# Mutating a nanobody against an SMI1/KNR4 family protein

The target was an SMI1/KNR4 family protein from Bacteroidota.

Target sequence: MNHIKFTNILIACNWRFEESQVKINTATAQDTVKERLSKTPRSFLEFVEYFDLLANAEDNIWFISIKDYFKDNIGEGLSWNEFELQSLEYSDGQEKEDVIKFWNDHLPFMMSVKSDYAFVAIVLNGEHKGQIVTGNEPEYEDTVTLANSLGEFFEKYILVLKGELEEPALKLFI

Starting nanobody, numbered sequentially along the chain: QVQLVESGGGLVQVGGSLRLSCVVSGSGVTLTIMGWYRQAPGKRREMVADIRGSGRTDYAGSVKGRFTISRDNAKKTSYLQMNNVKPEDTGVYYCRLLDRTAYWGQGTQVTVSS

Here is the predicted structure of the unmutated complex.
């Protein structure tokens, strides 16, 4: 499923949508998120560049836009890396090194604060590159695989959202 | 328009107790994560406590065991019970409702006197 079809289905489900006004070239981005974005497939970049806002009606489940990755403003909501920062704050020694390594290989693109803090991310390196995983507090880095690609995730999420598929790992995103 | 209104601040003696309240109002508001932050003079605003929709809580290390956050969803209210207060607890206390955007109250002063 492509991102345009996915977004249109979400809009039909009363999701809030604002189409992007300006395309951002990630090749000129600062280094905070630049390396992780450079490892994503083109279809991922096309998705996060498509919207300025894509959130459910309650504004407690949302997708992260390209503009959100380049924001470093604190106090205007959750940053794209909020759960990474929380995990780093509560870890030390070797545990902190493992947290850093995990997040260098994962880019979150969906967040939920509906109940517990939760994310959906794309895997950036290794055998599982391009896979879509989910994690939640308290052990964010203990993830579950949702799909083998972004397009497969879009199809799965729509089925779960419509009640046509049971997926316990997506419970926090409904 | 979403509005957050704190109450219950004031003067409290060292070792005493104080209860802060935050009422959320406005049409179409969905309660998500409700939190309390504080700012002492010359310091950054810091997290004190939050409570998720699930009821899970988190606390700053400096208040753990002394402060308790709770919520009453029917009243759209969060509470911060402050026990055994210390001079370092002095500051302006802000409530927060956390969605994709952040909503803040105006703040209520807490002053711990010896």
């Amino acid at each position: 499923m492509n991102h345009i079809k996915f977004t249109n289905i979400l809009i039909a489900c009363n999701w809030r949508f604002e189409e992007s006004q300006v395309k951002i070239n990630t090749a000129t981005a600062q280094d905070t998120v630049k390396e992780r974005l450079s490892k994503t497939p083109r279809s991922f970049l096309e998705f996060v560049e498509y919207f300025d806002l894509l959130a459910n009606a309650e504004d407690n489940i949302w997708f992260i836009s390209i503009k959100d990755y380049f924001k470093d403003n604190i106090g205007e909501g959750l940053s794209w890396n909020e759960f990474e920062l929380q995990s780093l704050e509560y870890s030390d020694g070797q545990e902190k090194e493992d947290v850093i390594k995990f997040w260098n290989d994962h880019l979150p693109f969906m967040m939920s604060v509906k109940s517990d803090y939760a994310f959906v991310a794309i895997v950036l390196n290794g055998e599982h590159k391009g896979q879509i995983v989910t994690g939640n507090e308290p052990e964010y880095e203990d993830t579950v695989t949702l799909a083998n690609s972004l397009g497969e995730f879009f199809e799965k999420y729509i089925l779960v959202l419509k009640g046509e598929l049971e997926e316990p790992a997506l419970k926090l995103f409904i | 328009q979403v509005q957050l209104v704190e109450s219950g601040g004031g003067l409290v003696q060292v070792g005493g107790s104080l209860r802060l309240s935050c009422v959320v109002s406005g049409s179409g508001v969905t309660l998500t994560i409700m939190g309390w932050y504080r700012q002492a003079p010359g310091k950054r605003r810091e997290m004190v406590a939050d409570i998720r929709g699930s009821g899970r809580t988190d606390y700053a290390g400096s208040v753990k065991g002394r402060f308790t956050i709770s919520r009453d969803n029917a009243k759209k209210t969060s509470y911060l019970q402050m026990n055994n207060v210390k001079p370092e607890d002095t500051g302006v206390y802000y409530c927060r409702l956390l969605d994709r955007t952040a909503y803040w109250g105006q703040g209520t002063q807490v002053t711990v006197s010896s």

All structures and changes in binding were predicted by computation, and none was checked by measurement.

## S54D + D58P

In silico, S54D + D58P lowered affinity relative to the starting nanobody, which remained the reference. Binder S54 had formed a hydrogen bond with target D116, and binder D58 another with target Y90. The mutant could not be placed reliably, so its contacts were unknown. An aspartate beside target D116 would plausibly be repelled, and a proline side chain cannot form a hydrogen bond.

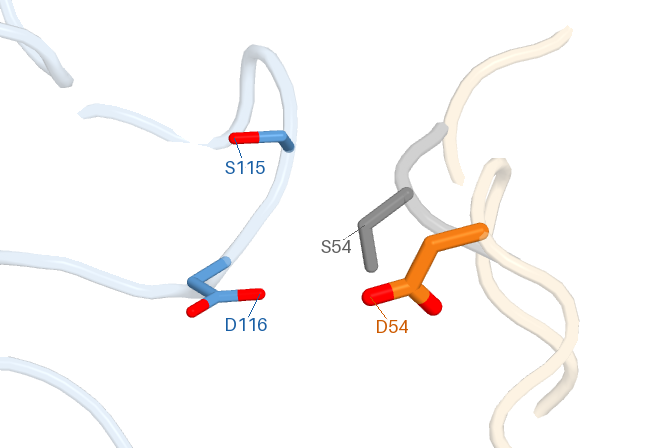
S54D is shown beside target S115 and D116, with the old side chain gray, the new one orange and target residues blue. Throughout, dashed lines are the polar contacts of just the one model drawn; the text counts only contacts that most of the models share.

## T30R + R96W

Given T30R + R96W, predicted binding dropped sharply. Binder T30 had rested against target E58, while binder R96 had grazed target G77. Arginine near a glutamate might seem attractive, but no dependable model of the complex emerged to show a salt bridge or to explain the loss.

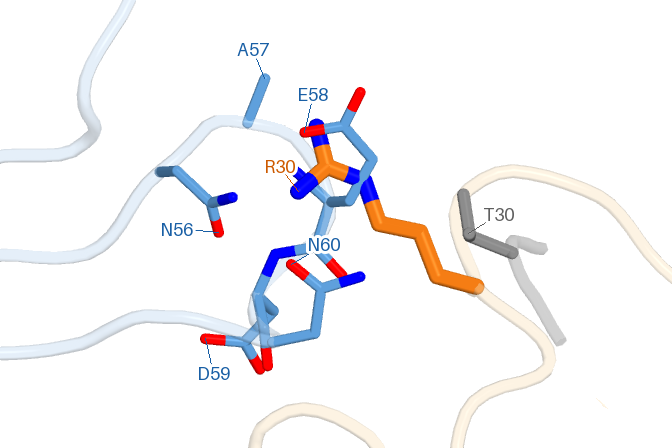
T30R is shown near target E58, D59 and N60, with the mutant overlaid on the reference.

## L98W + A102H

For the L98W + A102H mutant, binding probably deteriorated greatly. In CDR3, binder L98 had leaned on target L78, and binder A102 had skimmed target G75, E76 and G77. Both replacements were bulkier and may have crowded this target loop, although the mutant's position was too uncertain to tell.

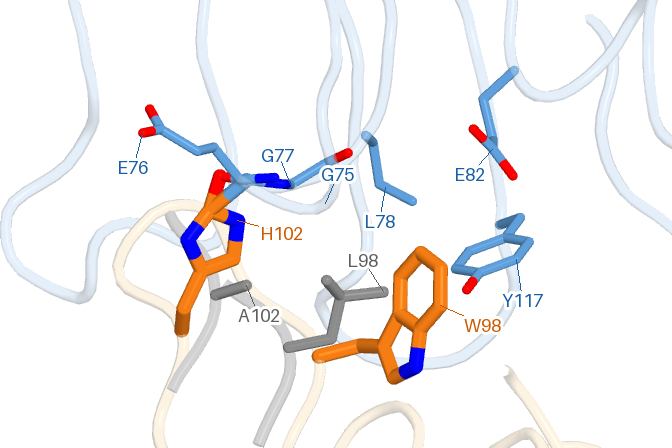
L98W + A102H is shown with target G75 to L78 and Y117.

## T32S + D99G

By computation, T32S + D99G raised affinity greatly, and this mutant became the reference. Binder D99 had held its negative charge close to target D59. Glycine removed that charge and made only light contact with target D59, W62 and V113. Binder T32 had lain against target N60, whereas the smaller serine formed a hydrogen bond with it and settled against target V113. Relief of repulsion and a better polar fit could both have contributed, but their shares could not be separated.

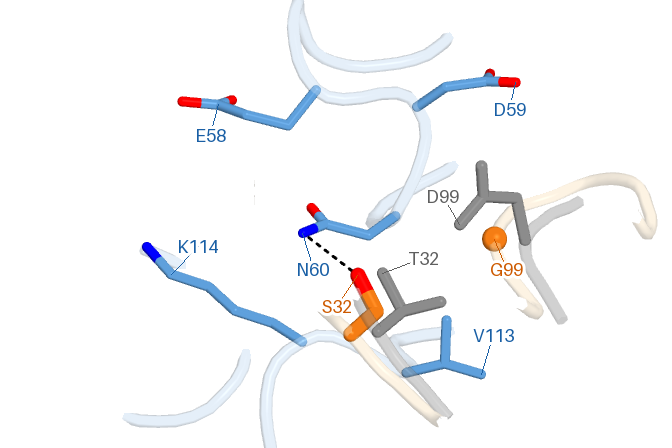
T32S + D99G is shown with target D59, N60 and V113.

## R52H + R56H

With R52H + R56H, modelled binding fell steeply. In the reference, binder R52 lay along target S115 and Y117 and formed a salt bridge with target E137, while binder R56 paired with target D116 and E137. In the mutant the nanobody shifted, leaving H52 brushing target Q86 and H56 hydrogen-bonded to target Y90. Histidine is shorter than arginine and mostly neutral, so it probably could not hold this acidic patch.

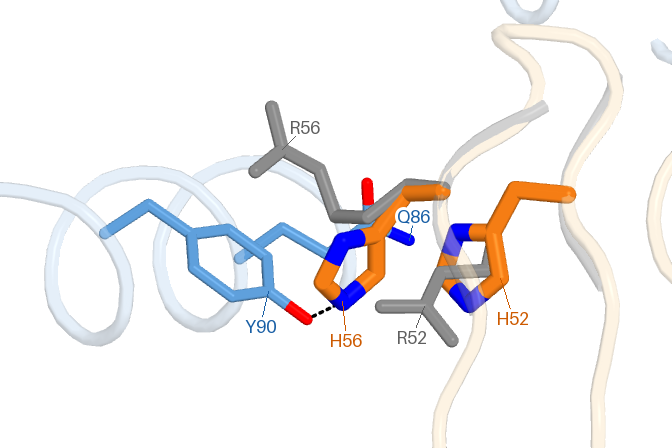
R52H + R56H is shown near target Q86 and Y90, with the reference overlaid on the mutant.

## I33A + G99L

Binding probably improved for I33A + G99L, and both mutations were carried into the new reference. Binder I33 had touched target V113 and Y117, and alanine kept only the tyrosine contact. Binder L99 lightly met target E58 and N60 as well as the three residues that glycine had reached. Trimming one side chain while enlarging another may have evened the fit, but such faint contacts did not clearly explain the gain.

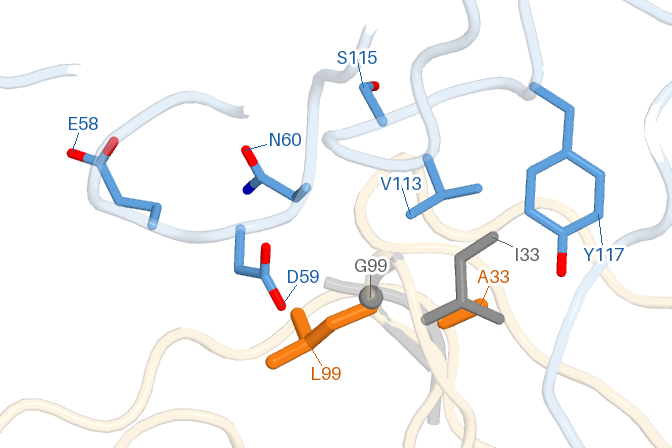
I33A + G99L is shown with target E58, D59, N60, V113 and Y117.

## D50N + L99I

D50N + L99I was predicted to lower affinity. Binder N50, like the aspartate before it, only grazed target Y117. Binder I99 pressed more closely on target D59 and N60, and binder T101 gained hydrogen bonds to target D59. However, binder L98 lost its hold on target L78 and Y117, a hydrophobic loss that may have outweighed the additions.

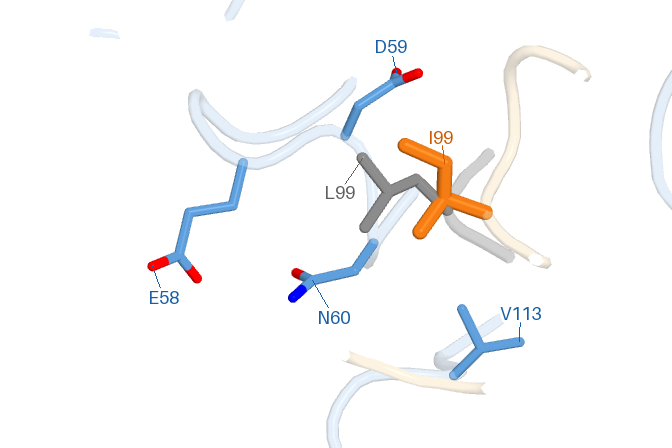
L99I is shown with target E58, D59, N60 and V113.

## A33F + R52Y

Computed binding dropped far below the reference with A33F + R52Y. Binder F33 reached beyond target Y117 to target L78, E82, F83 and Q86, while binder Y52 lay against target Q86 and Y90. The nanobody had moved, losing the salt bridges from its residues 52 and 56 and the hydrogen bond from its S54. Broader aromatic contact apparently did not compensate for those links to target D116 and E137.

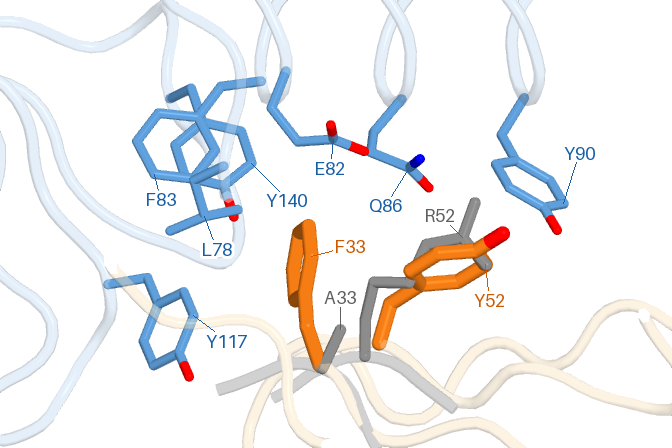
A33F + R52Y is shown near target F83, Q86, Y90 and Y117, with the reference overlaid on the mutant.

## A33F + L98V

For A33F + L98V, binding probably weakened severely. Binder F33 retained alanine's contact with target Y117, but the shorter binder V98 kept only target L78 of leucine's two partners. Binder R52 also came away from target S115 and Y117. The added ring may have disturbed how its neighbors enclosed the tyrosine, or valine may simply have lacked the reach.

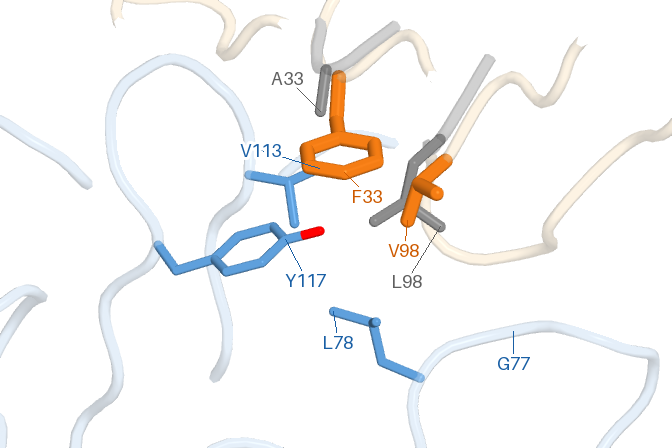
A33F + L98V is shown with target L78, V113 and Y117.

## R52W + S54G

In silico, R52W + S54G cut affinity drastically. Binder W52 could not form arginine's salt bridge and merely skimmed target E82, Q86 and Y117. Binder G54 made a backbone hydrogen bond to target E137 in place of serine's bond to target D116. Binder R56 also lost its salt bridge, again suggesting that the acidic patch needed positive partners.

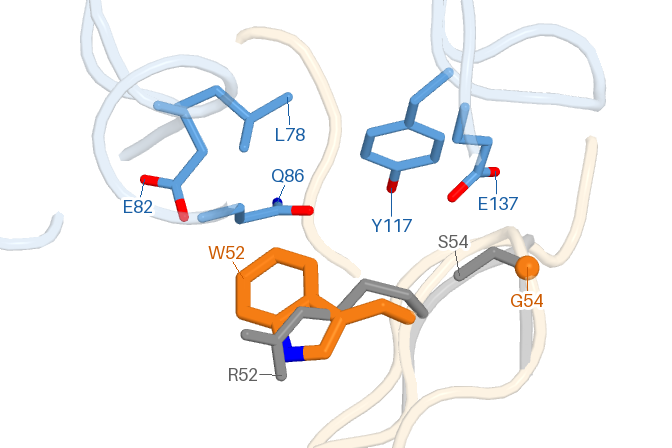
R52W + S54G is shown near target Q86, Y117 and E137, with the reference overlaid on the mutant.

## R52M + L99I

Given R52M + L99I, predicted binding fell heavily. Binder M52 still lay against target Y117, and binder I99 fitted against target V113, but the salt bridges of binder positions 52 and 56 were gone. Methionine resembles the greasy stem of arginine without its charge, so the stem alone seemed insufficient, though L99I may have shared the blame.

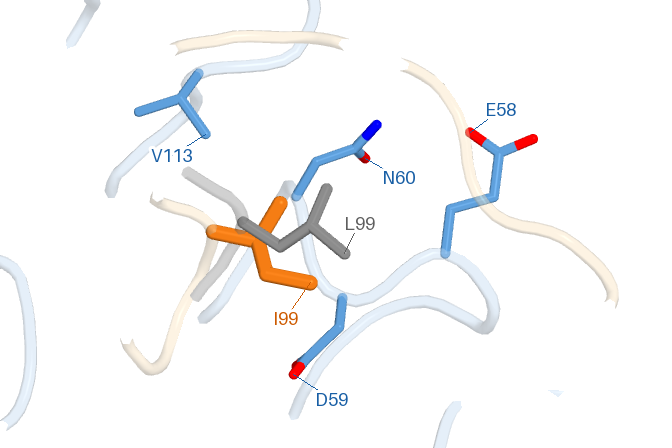
L99I is shown beside target E58, D59, N60 and V113.

## S32G + A33R

The S32G + A33R mutant was expected to bind far more weakly. In the reference, binder S32 nestled against target V113 and formed a hydrogen bond with its backbone. Glycine, lacking the hydroxyl, hardly touched it. Binder R33 gained a hydrogen bond to target Y117, but binder R52 and L98 both lost contact with that ring, perhaps displaced by the long side chain.

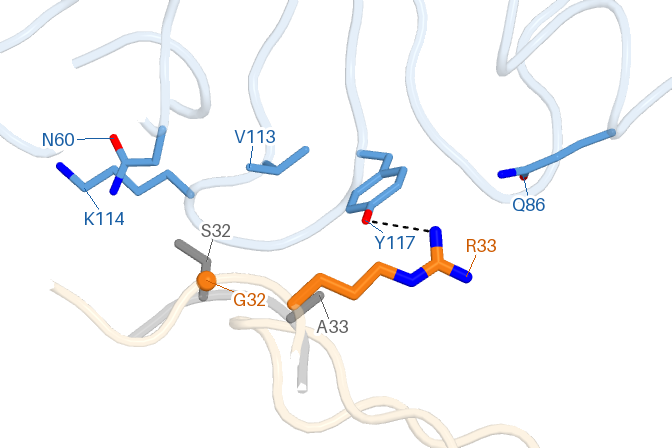
S32G + A33R is shown with target N60, V113 and Y117.

## S32I + R56K

By computation, S32I + R56K reduced affinity greatly. Binder I32 rested on target K114 and lacked serine's hydrogen bond. Binder K56 kept a positive charge yet only brushed target D116, E137 and P138, forming no salt bridge. Arginine's reach and broad guanidinium group may therefore have mattered, although the mutation at position 32 could also have unsettled the site.

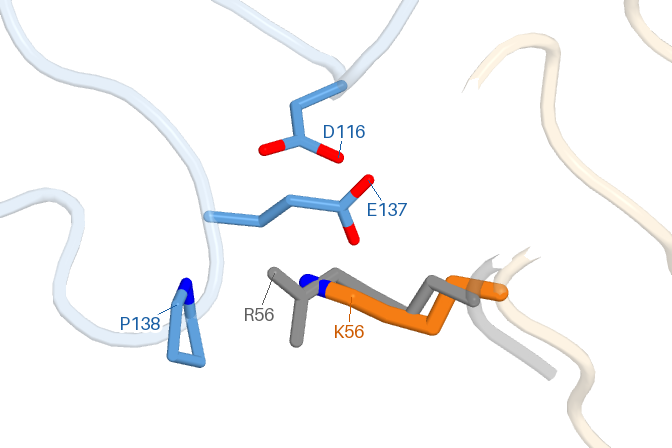
R56K is shown with target D116, E137 and P138.

## G53R + A102L

Modelled binding declined with G53R + A102L. Binder R53, like glycine, stayed at the fringe of target K114 and S115. Binder L102 made firmer contact with target G77 than alanine had, and binder L98 gained contact with target V113. These contacts did not explain the decline.

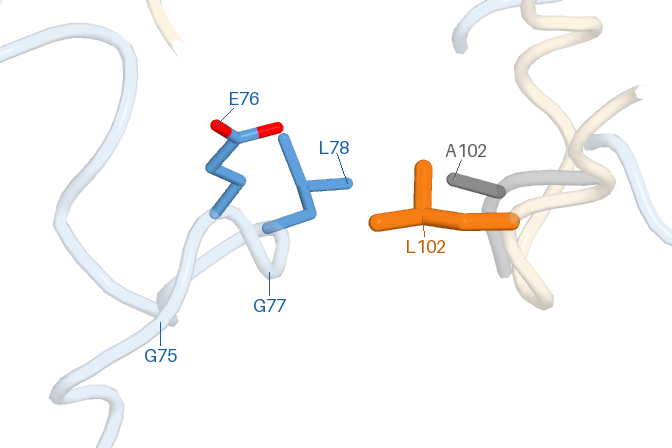
A102L is shown with target G75, E76, G77 and L78.

## L98N + A102M

For L98N + A102M, binding probably deteriorated. Binder N98 exchanged leucine's nonpolar contacts with target L78 and Y117 for a hydrogen bond to the tyrosine, while binder M102 lay against target G77. Burying an amide strips away its water, a cost that the new bond may not have repaid.

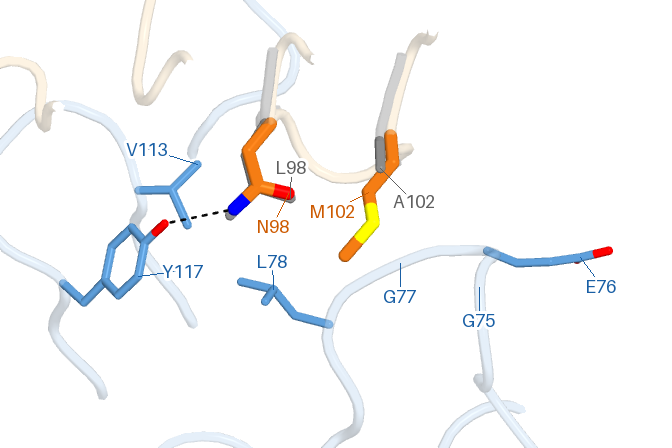
L98N + A102M is shown with target G77, L78 and Y117.

## S32R + S54P

S32R + S54P was predicted to lower affinity sharply. The nanobody repositioned, and its R32 formed salt bridges with target D116 and E137, the former partners of its CDR2 arginines. Binder P54 met target Y90 instead of bonding to target D116, and binder R52 left target S115 and Y117. The new salt bridges seemingly came at the expense of a better overall arrangement.

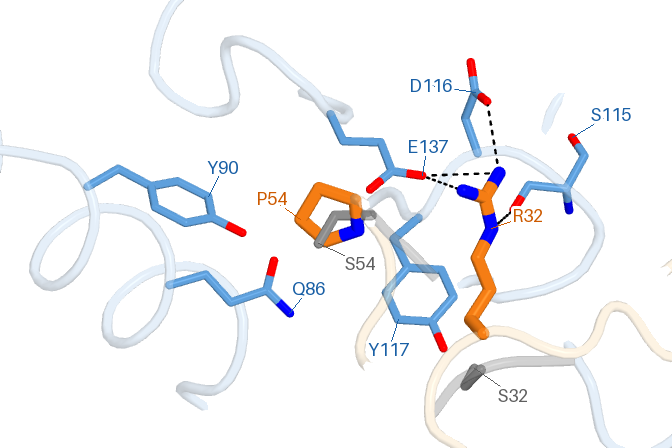
S32R + S54P is shown near target Y90, D116 and E137, with the reference overlaid on the mutant.

## S32T + S54K

With S32T + S54K, computed binding dropped steeply. The restored binder T32 bonded to the backbone of target K114 instead of V113. Binder K54 only grazed target S115 and D116 despite its complementary charge, and binder R56 lost its salt bridge. Both sites may have been too closely fitted to serine to accept larger side chains.

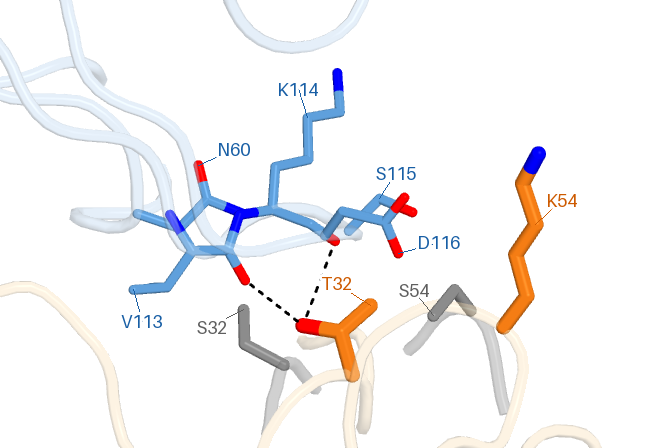
S32T + S54K is shown with target V113, K114, S115 and D116.

## T32S + I33A + D99L

The best design was the reference established by I33A + G99L. It differed from the start by T32S + I33A + D99L, had a confidently modelled interface and was predicted to bind far better.

Final sequence: QVQLVESGGGLVQVGGSLRLSCVVSGSGVTLSAMGWYRQAPGKRREMVADIRGSGRTDYAGSVKGRFTISRDNAKKTSYLQMNNVKPEDTGVYYCRLLLRTAYWGQGTQVTVSS

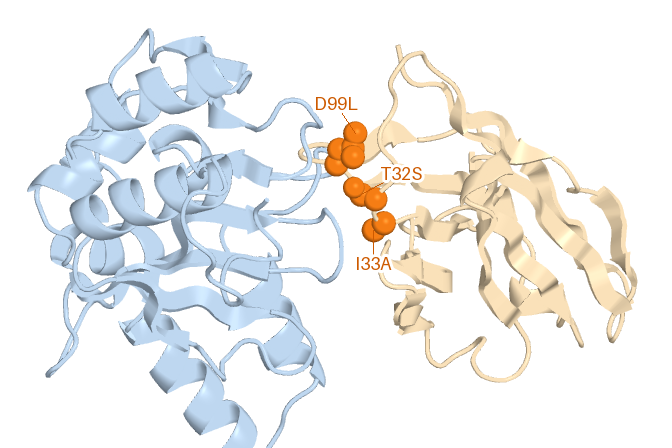
The final complex is shown with the target pale blue, the binder pale orange and the side chains that differ from the start as orange spheres.

Because mutations came in pairs, preferences at single positions remained inferences. In CDR2, the predictions favored binder R52 and R56 facing the acidic target residues E137 and D116, supported by a hydrogen bond from binder S54. Every mutant that replaced either arginine fared far worse.

In CDR1, they favored small side chains: binder S32 bonding to the backbone of target V113, and binder A33 against target Y117, with binder T30 resting on target E58. In CDR3, they favored hydrophobic binder L98 against target L78 and Y117, and an uncharged residue at binder position 99, where the best design had leucine. Binder R100, which was never mutated, paired with target D59 and lay against target L53 and W62.

The predictions disfavored acidic side chains at binder positions 54 and 99, bulk at 32, 33 and 102, and new contacts gained by giving up the existing hold on target D116, Y117 and E137.